# A minibinder for a Bacillus antibiotic biosynthesis monooxygenase

Target, antibiotic biosynthesis monooxygenase from Bacillus: MNFYMTYGTVDFLKKIAEKHGLENMLFMKSYDSALLFHETEGESVFQAPHRYEIIDRSGELGESGFVVLNNIPVTPEGRPLFETRFKNRAGKIENQPGFKALRVLRPQESDTYIVLSLWESEQAFQDWKNSNSFKEAHKKEQSSAGINKGGTIFSRPSYISSYHSVQ

Starting binder: MRFDFDDYDLSGLSPELLRRFESAEFFAMILFYYGNGDDDDDELIAFLLEFLREQFDAAELNGDLAAEAERAFREFLEFLREARRQ

This is the structural model for those sequences.
């Protein structure tokens, strides 16, 4: 099963989504940027897709929700150890209120894995996130600086991005 | 059982390092909620501690602050380990 992604403006991606009208295609946005997902056994309809293989999955993507992407750059040497964390596991996440889907995406042309989770709403995600820890915003001065990156398993710092479905 | 990062003094983390810590927290939650193998918990915890160290670029962080951040994260991972057994 292949997973294709393309980034762009809302107007640009809206034209692509309307032109193809395909099943298992999810149109998402954040501010003035947008993201179009497509899950298929076939080839991409996008001009320059980011290409992934789905190496593990739970649930169905559907047509709407709140998606959270954990973007994790992994070194070539770290890929087997990273992927082992996901193999053939069933867990508690499927039972969480508002959980819809999870995908572990192996990059075909880059170093960045994506762990995708889809929730019914941003509130459902926040409820899950907060159920395991109490948090209040705490701000203090800071006194450190970071340099160097590129460990043996992870090549660069990970980052999280999130999007709401269009419509 | 409950866990609260407010029990730890992480006030020295810059906004950027705090964002990286939160990314590690989220990744840990995903891994613990997605898997259910008891035999892998020690390996999972070791893997996630290494993930945090690489996010922090530990060579650059103040030694006392790095130790406190790792201690807080380890306690969080032990909390997640216990929580998924329920």
């Amino acid at each position: 099963m292949n997973f294709y992604m393309t980034y762009g403006t809302v107007d640009f991606l809206k034209k692509i989504a309307e032109k193809h009208g395909l099943e298992n295609m999810l149109f998402m946005k954040s501010y003035d940027s947008a993201l179009l997902f497509h899950e298929t056994e076939g080839e991409s309809v996008f001009q320059a897709p980011h290409r992934y293989e789905i190496i593990d999955r739970s649930g169905e993507l559907g047509e709407s929700g709140f998606v959270v992407l954990n973007n994790i750059p992994v070194t070539p040497e770290g890929r087997p150890l990273f992927e082992t964390r996901f193999k053939n596991r069933a867990g508690k996440i499927e039972n969480q209120p508002g959980f819809k889907a999870l995908r572990v995406l192996r990059p075909q042309e880059s170093d960045t894995y994506i762990v995708l989770s889809l929730w019914e709403s941003e509130q459902a995600f926040q409820d899950w996130k907060n159920s395991n820890s109490f948090k209040e915003a705490h701000k203090k001065e800071q006194s450190s600086a970071g340099i160097n990156k590129g460990g043996t398993i992870f090549s660069r710092p990970s980052y999280i991005s999130s999007y709401h479905s269009v419509q | 059982m409950r866990f609260d990062f407010d029990d730890y003094d992480l006030s020295g983390l810059s906004p950027e390092l705090l964002r990286r810590f939160e990314s590690a927290e989220f990744f840990a939650m995903i891994l613990f909620y997605y898997g259910n193998g008891d035999d892998d918990d020690d390996e999972l915890i070791a893997f996630l501690l290494e993930f945090l160290r690489e996010q922090f670029d530990a060579a650059e962080l103040n030694g006392d602050l790095a130790a406190e951040a790792e201690r807080a994260f380890r306690e969080f991972l032990e909390f997640l380990r216990e929580a998924r057994r329920q």

All structures and binding effects described here are computed predictions rather than measurements.

## Helix 1 and the flanking loops

The first design combines S23I and Y33Q in the binder's helix 1, and predicted affinity rises. Isoleucine gives up serine's hydrogen bond to target S158 but spreads a nonpolar surface over S158, Y159 and I160. Glutamine keeps tyrosine's backbone hydrogen bonds to target K92 and I93, and trades a hydrogen bond with N132 for one with W128. Either change could be responsible, and both enter the template, the best design so far, on which the next is built.

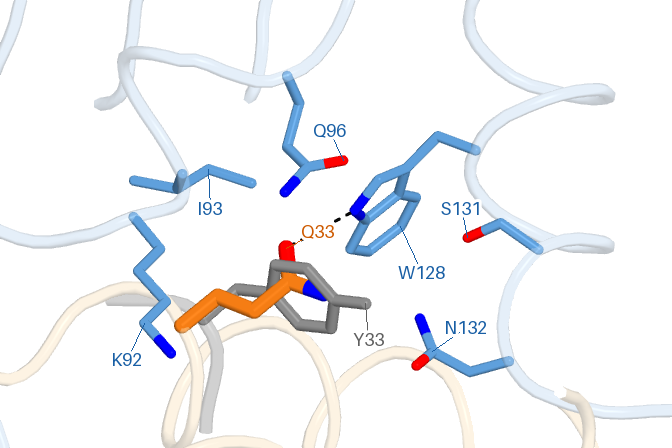
Y33Q beside target K92, I93, Q96, W128 and N132, with the old side chain gray, the new one orange and target residues blue. The close-ups each come from a single predicted structure, whose polar contacts are dashed; the discussion ignores those that don't recur across predictions.

With Q33G, N36S in the following loop and E54T in helix 2, predicted affinity is about the same. Glycine loses the bonds to target K92, I93 and W128, serine loses a hydrogen bond to the target's N88 backbone, and threonine stays against target F154 and R156. The binder shifts and its R84 reaches target K92, which may offset the losses. The template is unchanged.

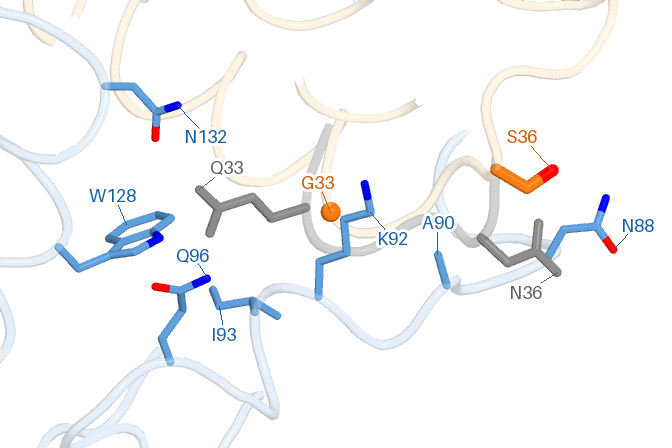
Q33G and N36S near target N88, A90, K92, I93 and W128.

D7A, in the binder's N-terminal loop, gives higher predicted affinity. Neither side chain holds a lasting contact with the target, so the effect is probably indirect. Further along the binder, Y34, G35 and N36 gain hydrogen bonds to the backbones of target R57, A90 and R85, respectively, while E50 loses contacts. The alanine joins the template.

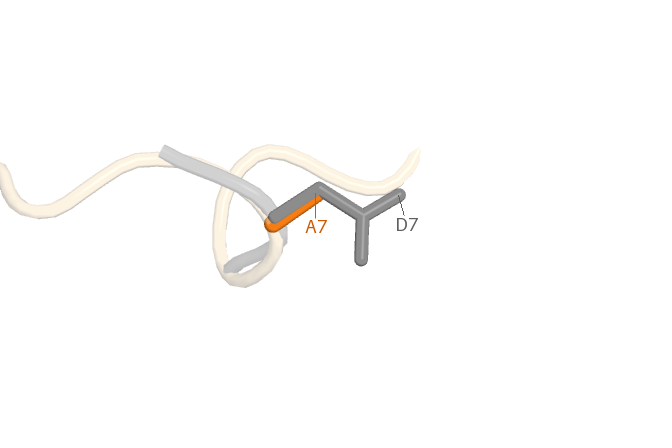
D7A, with no target residue close enough to draw.

## Helix 2 and the target's F154–S158 segment

Predicted affinity falls with E54Q. Glutamine lies against target F154 and R156, as glutamate does, and even adds a hydrogen bond to the K149 backbone. The contacts do not explain the decline, and glutamate is kept.

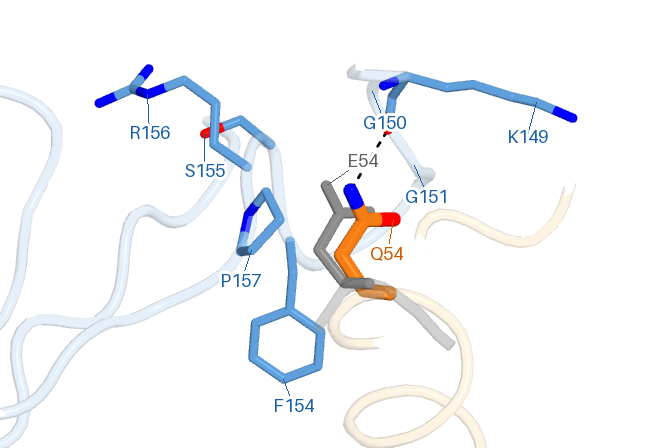
E54Q with target K149, F154 and R156.

Another design places E54I at the same site, and predicted affinity holds roughly steady. Isoleucine covers target F154, S155 and R156, although the salt bridge from binder E25 to target K135 disappears elsewhere. Position 54 apparently needs no negative charge, despite the neighboring arginine. The template stays as it is.

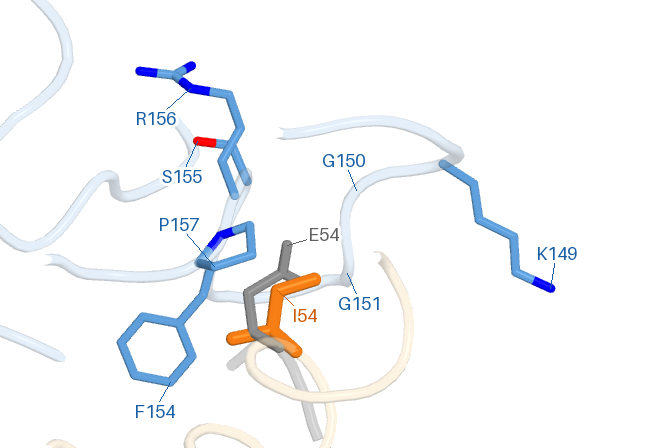
E54I with target F154, S155 and R156.

Pairing G35D, just after helix 1, with Q55Y in helix 2 lowers predicted affinity. Tyrosine preserves glutamine's contacts with target P157 and S158, including the hydrogen bonds. Aspartate, however, loses glycine's backbone bond to target A90, and the binder moves. Glycine can adopt turn geometries that other residues resist, making G35D a plausible but unproven cause. Neither substitution is retained.

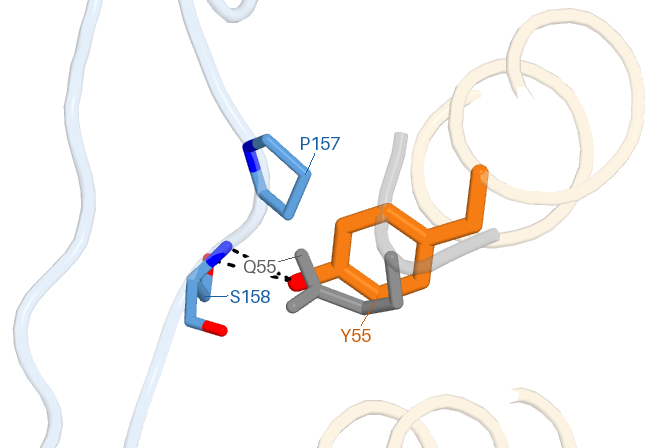
Q55Y beside target P157 and S158.

## The target's W128–E136 stretch and the nearby nonpolar surface

For E22D in helix 1, predicted affinity is lower. Glutamate forms a salt bridge with target K135, whereas aspartate only grazes K129, and binder R2 also loses contact with target S131, N132 and F134. The charge is the same, so the likely problem is reach: aspartate is shorter by one methylene group. E22 remains.

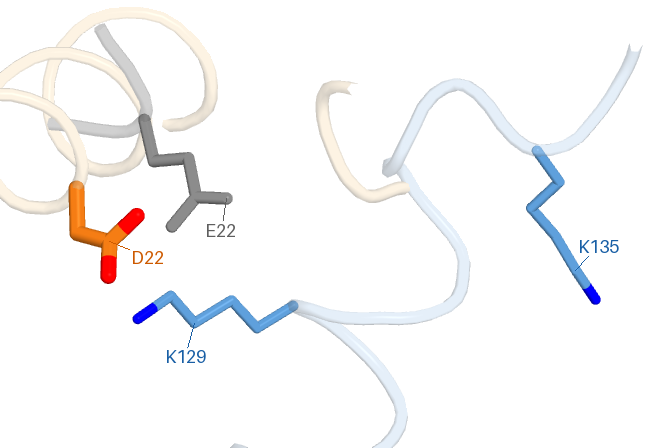
E22D with target K129 and K135.

F3Y and A59V, in separate binder loops, leave predicted affinity essentially unchanged. Tyrosine loses the backbone hydrogen bonds that F3 makes with target N132 and F134, while position 59 has little contact with either side chain. In the shifted complex, binder D39 gains a salt bridge to target R89, perhaps in compensation. The pair is not adopted.

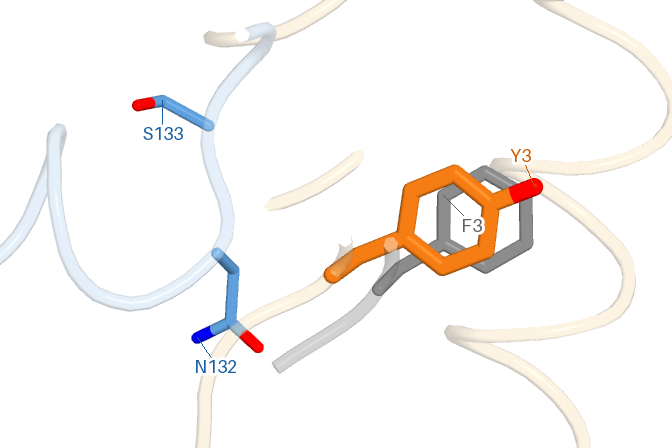
F3Y near target N132 and S133.

The design with D6S in the N-terminal loop and M29Y in helix 1 shows a large fall in predicted affinity. D6 touches target F134 and hydrogen-bonds to the E136 backbone, but serine keeps neither contact. Flexible methionine fits against target W128, K129 and N132, whereas the rigid tyrosine ring meets only W128. The binder shifts, and its R2 and F3 lose contacts too. The substitutions cannot be judged separately, and both are dropped.

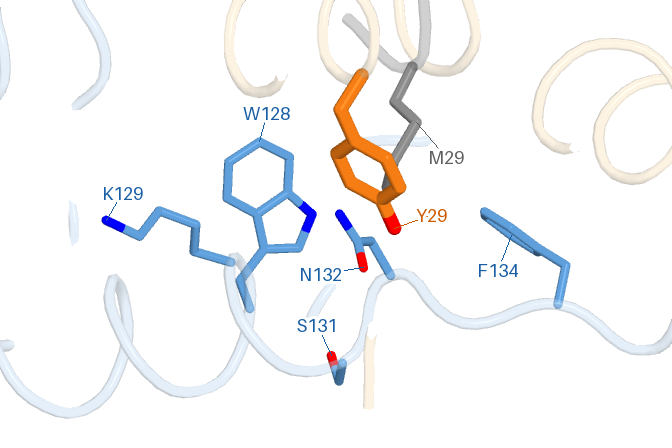
M29Y with target W128, K129 and N132.

When F3W accompanies F27H in helix 1, predicted affinity is far lower. No reliable binding arrangement emerges, so only the old contacts are informative. F3 pairs with the target backbone at N132 and F134, and F27 rests on the nonpolar target residues I72, F82 and F86. A polar histidine probably suits that patch poorly, though the bulky tryptophan may also interfere. The template keeps both phenylalanines.

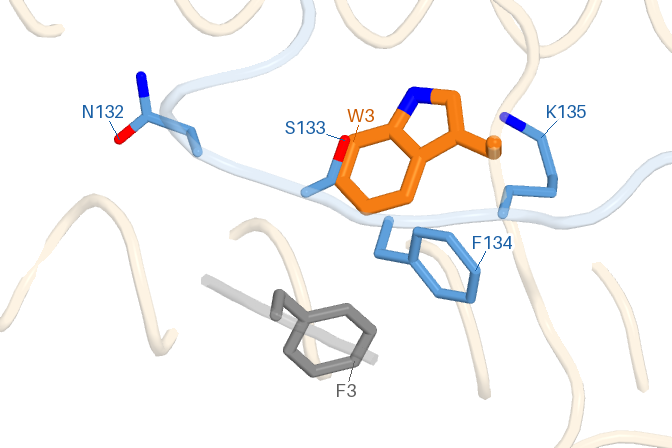
F3W laid onto the earlier design's pose, near target N132, S133 and F134.

F26V, F51H and E75D, one in each binder helix, together raise predicted affinity. Valine withdraws from target V68 and F125, keeps W128 and I160, and adds K129. Histidine leaves target I72 but stays against F154 and hydrogen-bonds to S158. Position 75 makes no persistent contact before or after. Smaller side chains may let the helices settle differently, since binder I30 moves from target L102 to V115, but no single substitution can take the credit. All three pass into the template.

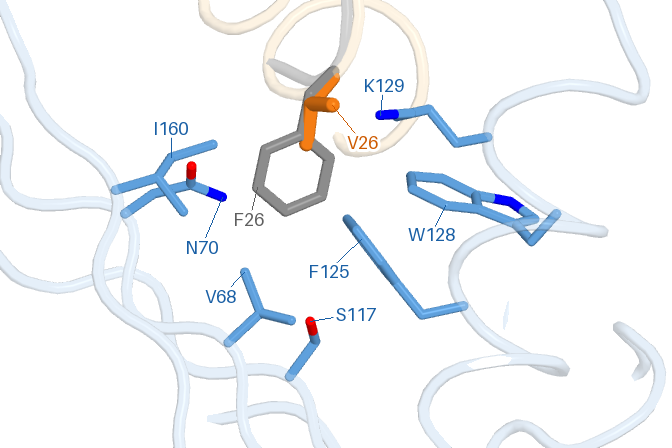
F26V among target V68, F125, W128, K129 and I160.

Predicted affinity falls steeply with R2F and F27D, and the complex cannot be modelled with confidence. In the template, R2 hydrogen-bonds to the target's N130 backbone and lies along S131 through F134. Aspartate at 27 would bring a charge to the nonpolar patch of target I72, F82 and F86, where shedding its water is costly. That reading agrees with the F27H design, although each carries a second change. Both substitutions are discarded.

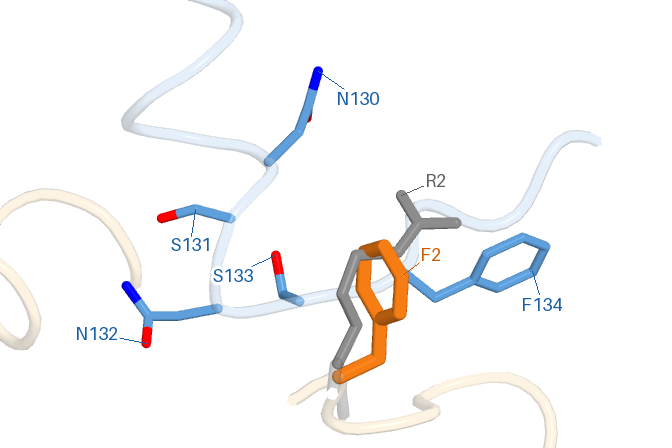
R2F beside target N130 through F134.

Combining V26K with E60Y, in the loop after helix 2, also makes predicted affinity much lower. Lysine loses contact with target W128 and puts a positive charge near K129, F125 and I160, a setting likely to disfavor it. Tyrosine loses E60's backbone-mediated hydrogen bonds to target S144 and A145. Either change could drive the accompanying shift of the binder, and neither is carried forward.

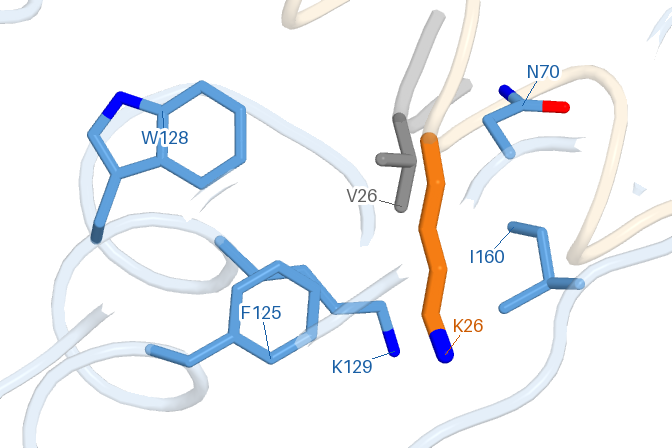
V26K among target F125, W128, K129 and I160.

## The rim of the interface and the target's R85–F86 surface

M1G at the N-terminus and E54T in helix 2 yield a rise in predicted affinity. Position 1 only brushes target S131 in either form. Threonine keeps the contacts with target F154 and R156 but loses a hydrogen bond to the R156 backbone. These contacts do not account for the gain, and E54T appeared earlier in a design that brought none. The pair enters the template.

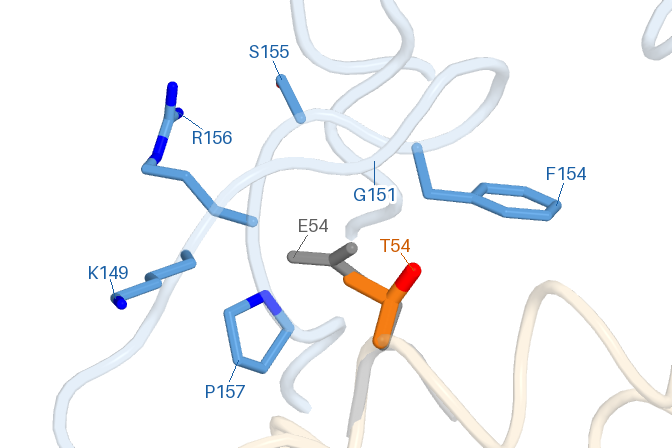
E54T with target F154 and R156.

N36S on its own makes little difference to predicted affinity. In this template, asparagine merely skims target R85, N88 and A90, while serine forms a backbone hydrogen bond with R85. An added bond at an exposed edge may gain little because it replaces bonds to water. N36 stays.

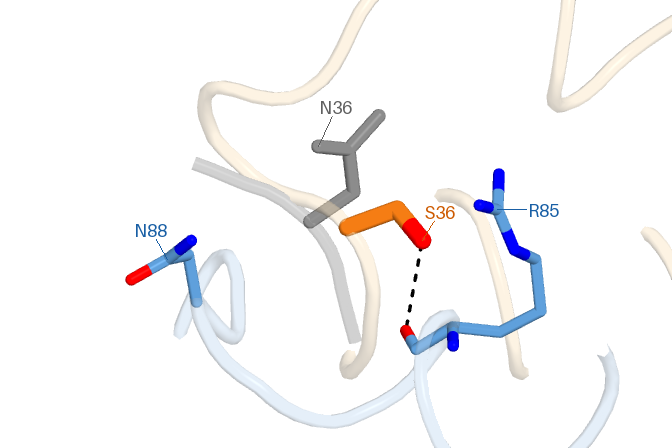
N36S near target R85 and N88.

With L31M in helix 1 and A83E in helix 3, predicted affinity drops sharply. Leucine sits against target R85 and F86, and alanine is just within reach of target K92, but neither replacement maintains a contact. The binder is displaced, and its R2 loses its hold on target N130 through N132. Branched leucine may fit better than flexible methionine, though the added charge at 83 could also be responsible. Both are left out.

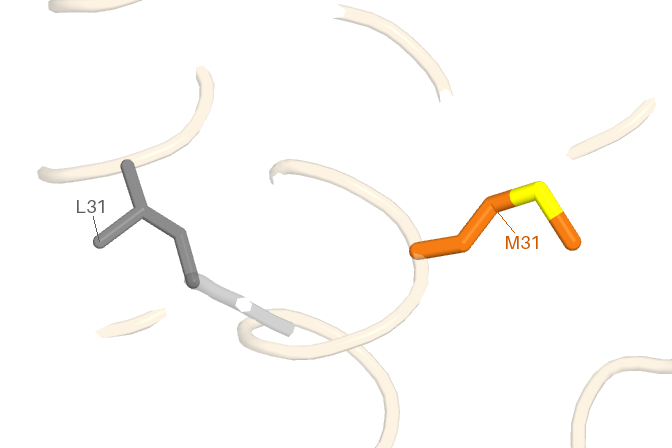
L31M, with the old binder laid onto the new pose and no target residue close enough to draw.

Lower predicted affinity follows the loop substitutions Y8Q and D40E. Position 8 has no stable target contact, and either acid at 40 only grazes target R85. The binder nevertheless shifts, again separating its R2 from target N130 through N132. Local contacts offer no explanation, though the loops' own shapes may be affected. The template is retained.

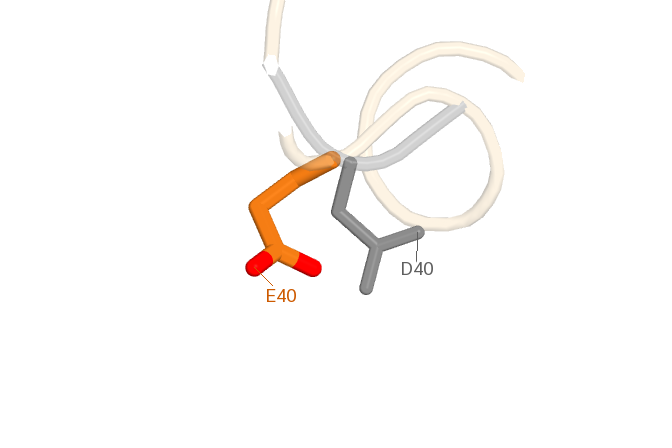
D40E, with the old binder laid onto the new pose and no target residue close enough to draw.

A design carrying E25V and L31Y in helix 1 and Q55T in helix 2 has lower predicted affinity. Valine cannot reproduce E25's hydrogen bond to target S133 or its salt bridge with K135. Tyrosine keeps leucine's contacts with target R85 and F86, while threonine holds target S158 but loses P157. The missing polar bonds are a plausible cause, though they are not tested alone. None of the three is kept.

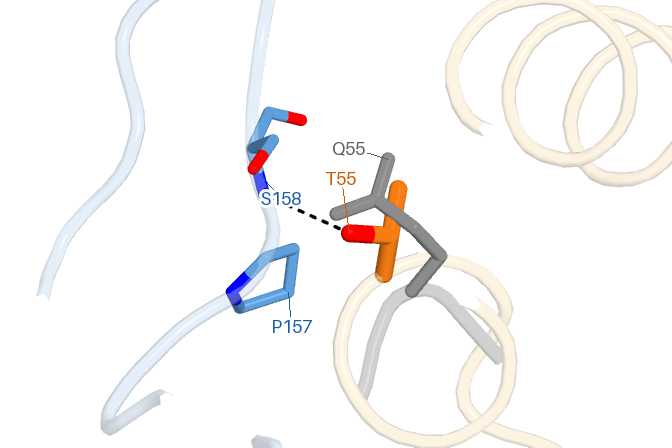
Q55T beside target P157 and S158.

## What the target wants from a binder

The best design carries M1G, D7A, S23I, F26V, Y33Q, F51H, E54T and E75D. Its predicted affinity is far higher than that of the starting binder, and its interface is modelled with confidence.

Its sequence is: GRFDFDAYDLSGLSPELLRRFEIAEVFAMILFQYGNGDDDDDELIAFLLEHLRTQFDAAELNGDLAAEAERAFRDFLEFLREARRQ

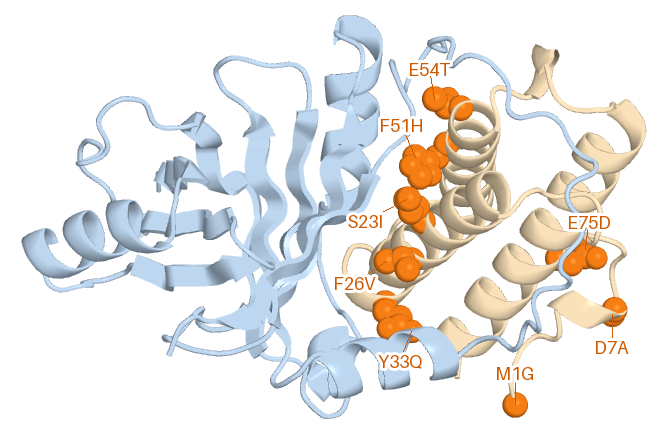
The whole final complex, with the target pale blue, the binder pale orange and side chains that differ from the start as orange spheres.

The predictions favor a nonpolar face on helix 1, although most of the evidence comes from combined substitutions. Binder I23 and V26 cover target I160, while V26, flexible M29 and I30 meet W128. Aromatic F27 lies on target I72, F82 and F154, with L31 against R85 and F86. Binder Y34 and F47, never varied, extend this surface.

Around that core, the predictions favor polar groups with enough reach. Glutamates at binder positions 22 and 25 pair with target K129 and K135 in the final model, and Q33 hydrogen-bonds to target W128. On helix 2, H51 and Q55 bond to target S158, while position 54 accommodates glutamate, isoleucine or threonine better than glutamine. Binder R2, F3, F5 and D6 follow target N130 through E136, largely through hydrogen bonds to its backbone.

The predictions disfavor shortening E22 and, less certainly, placing a charge at 26, a polar or charged residue at 27, or a rigid ring at 29. Several designs with lower predicted affinity also loosen the N-terminal loop, even from a distance, so an extra hydrogen bond counts for less than preserving the fit of the whole interface.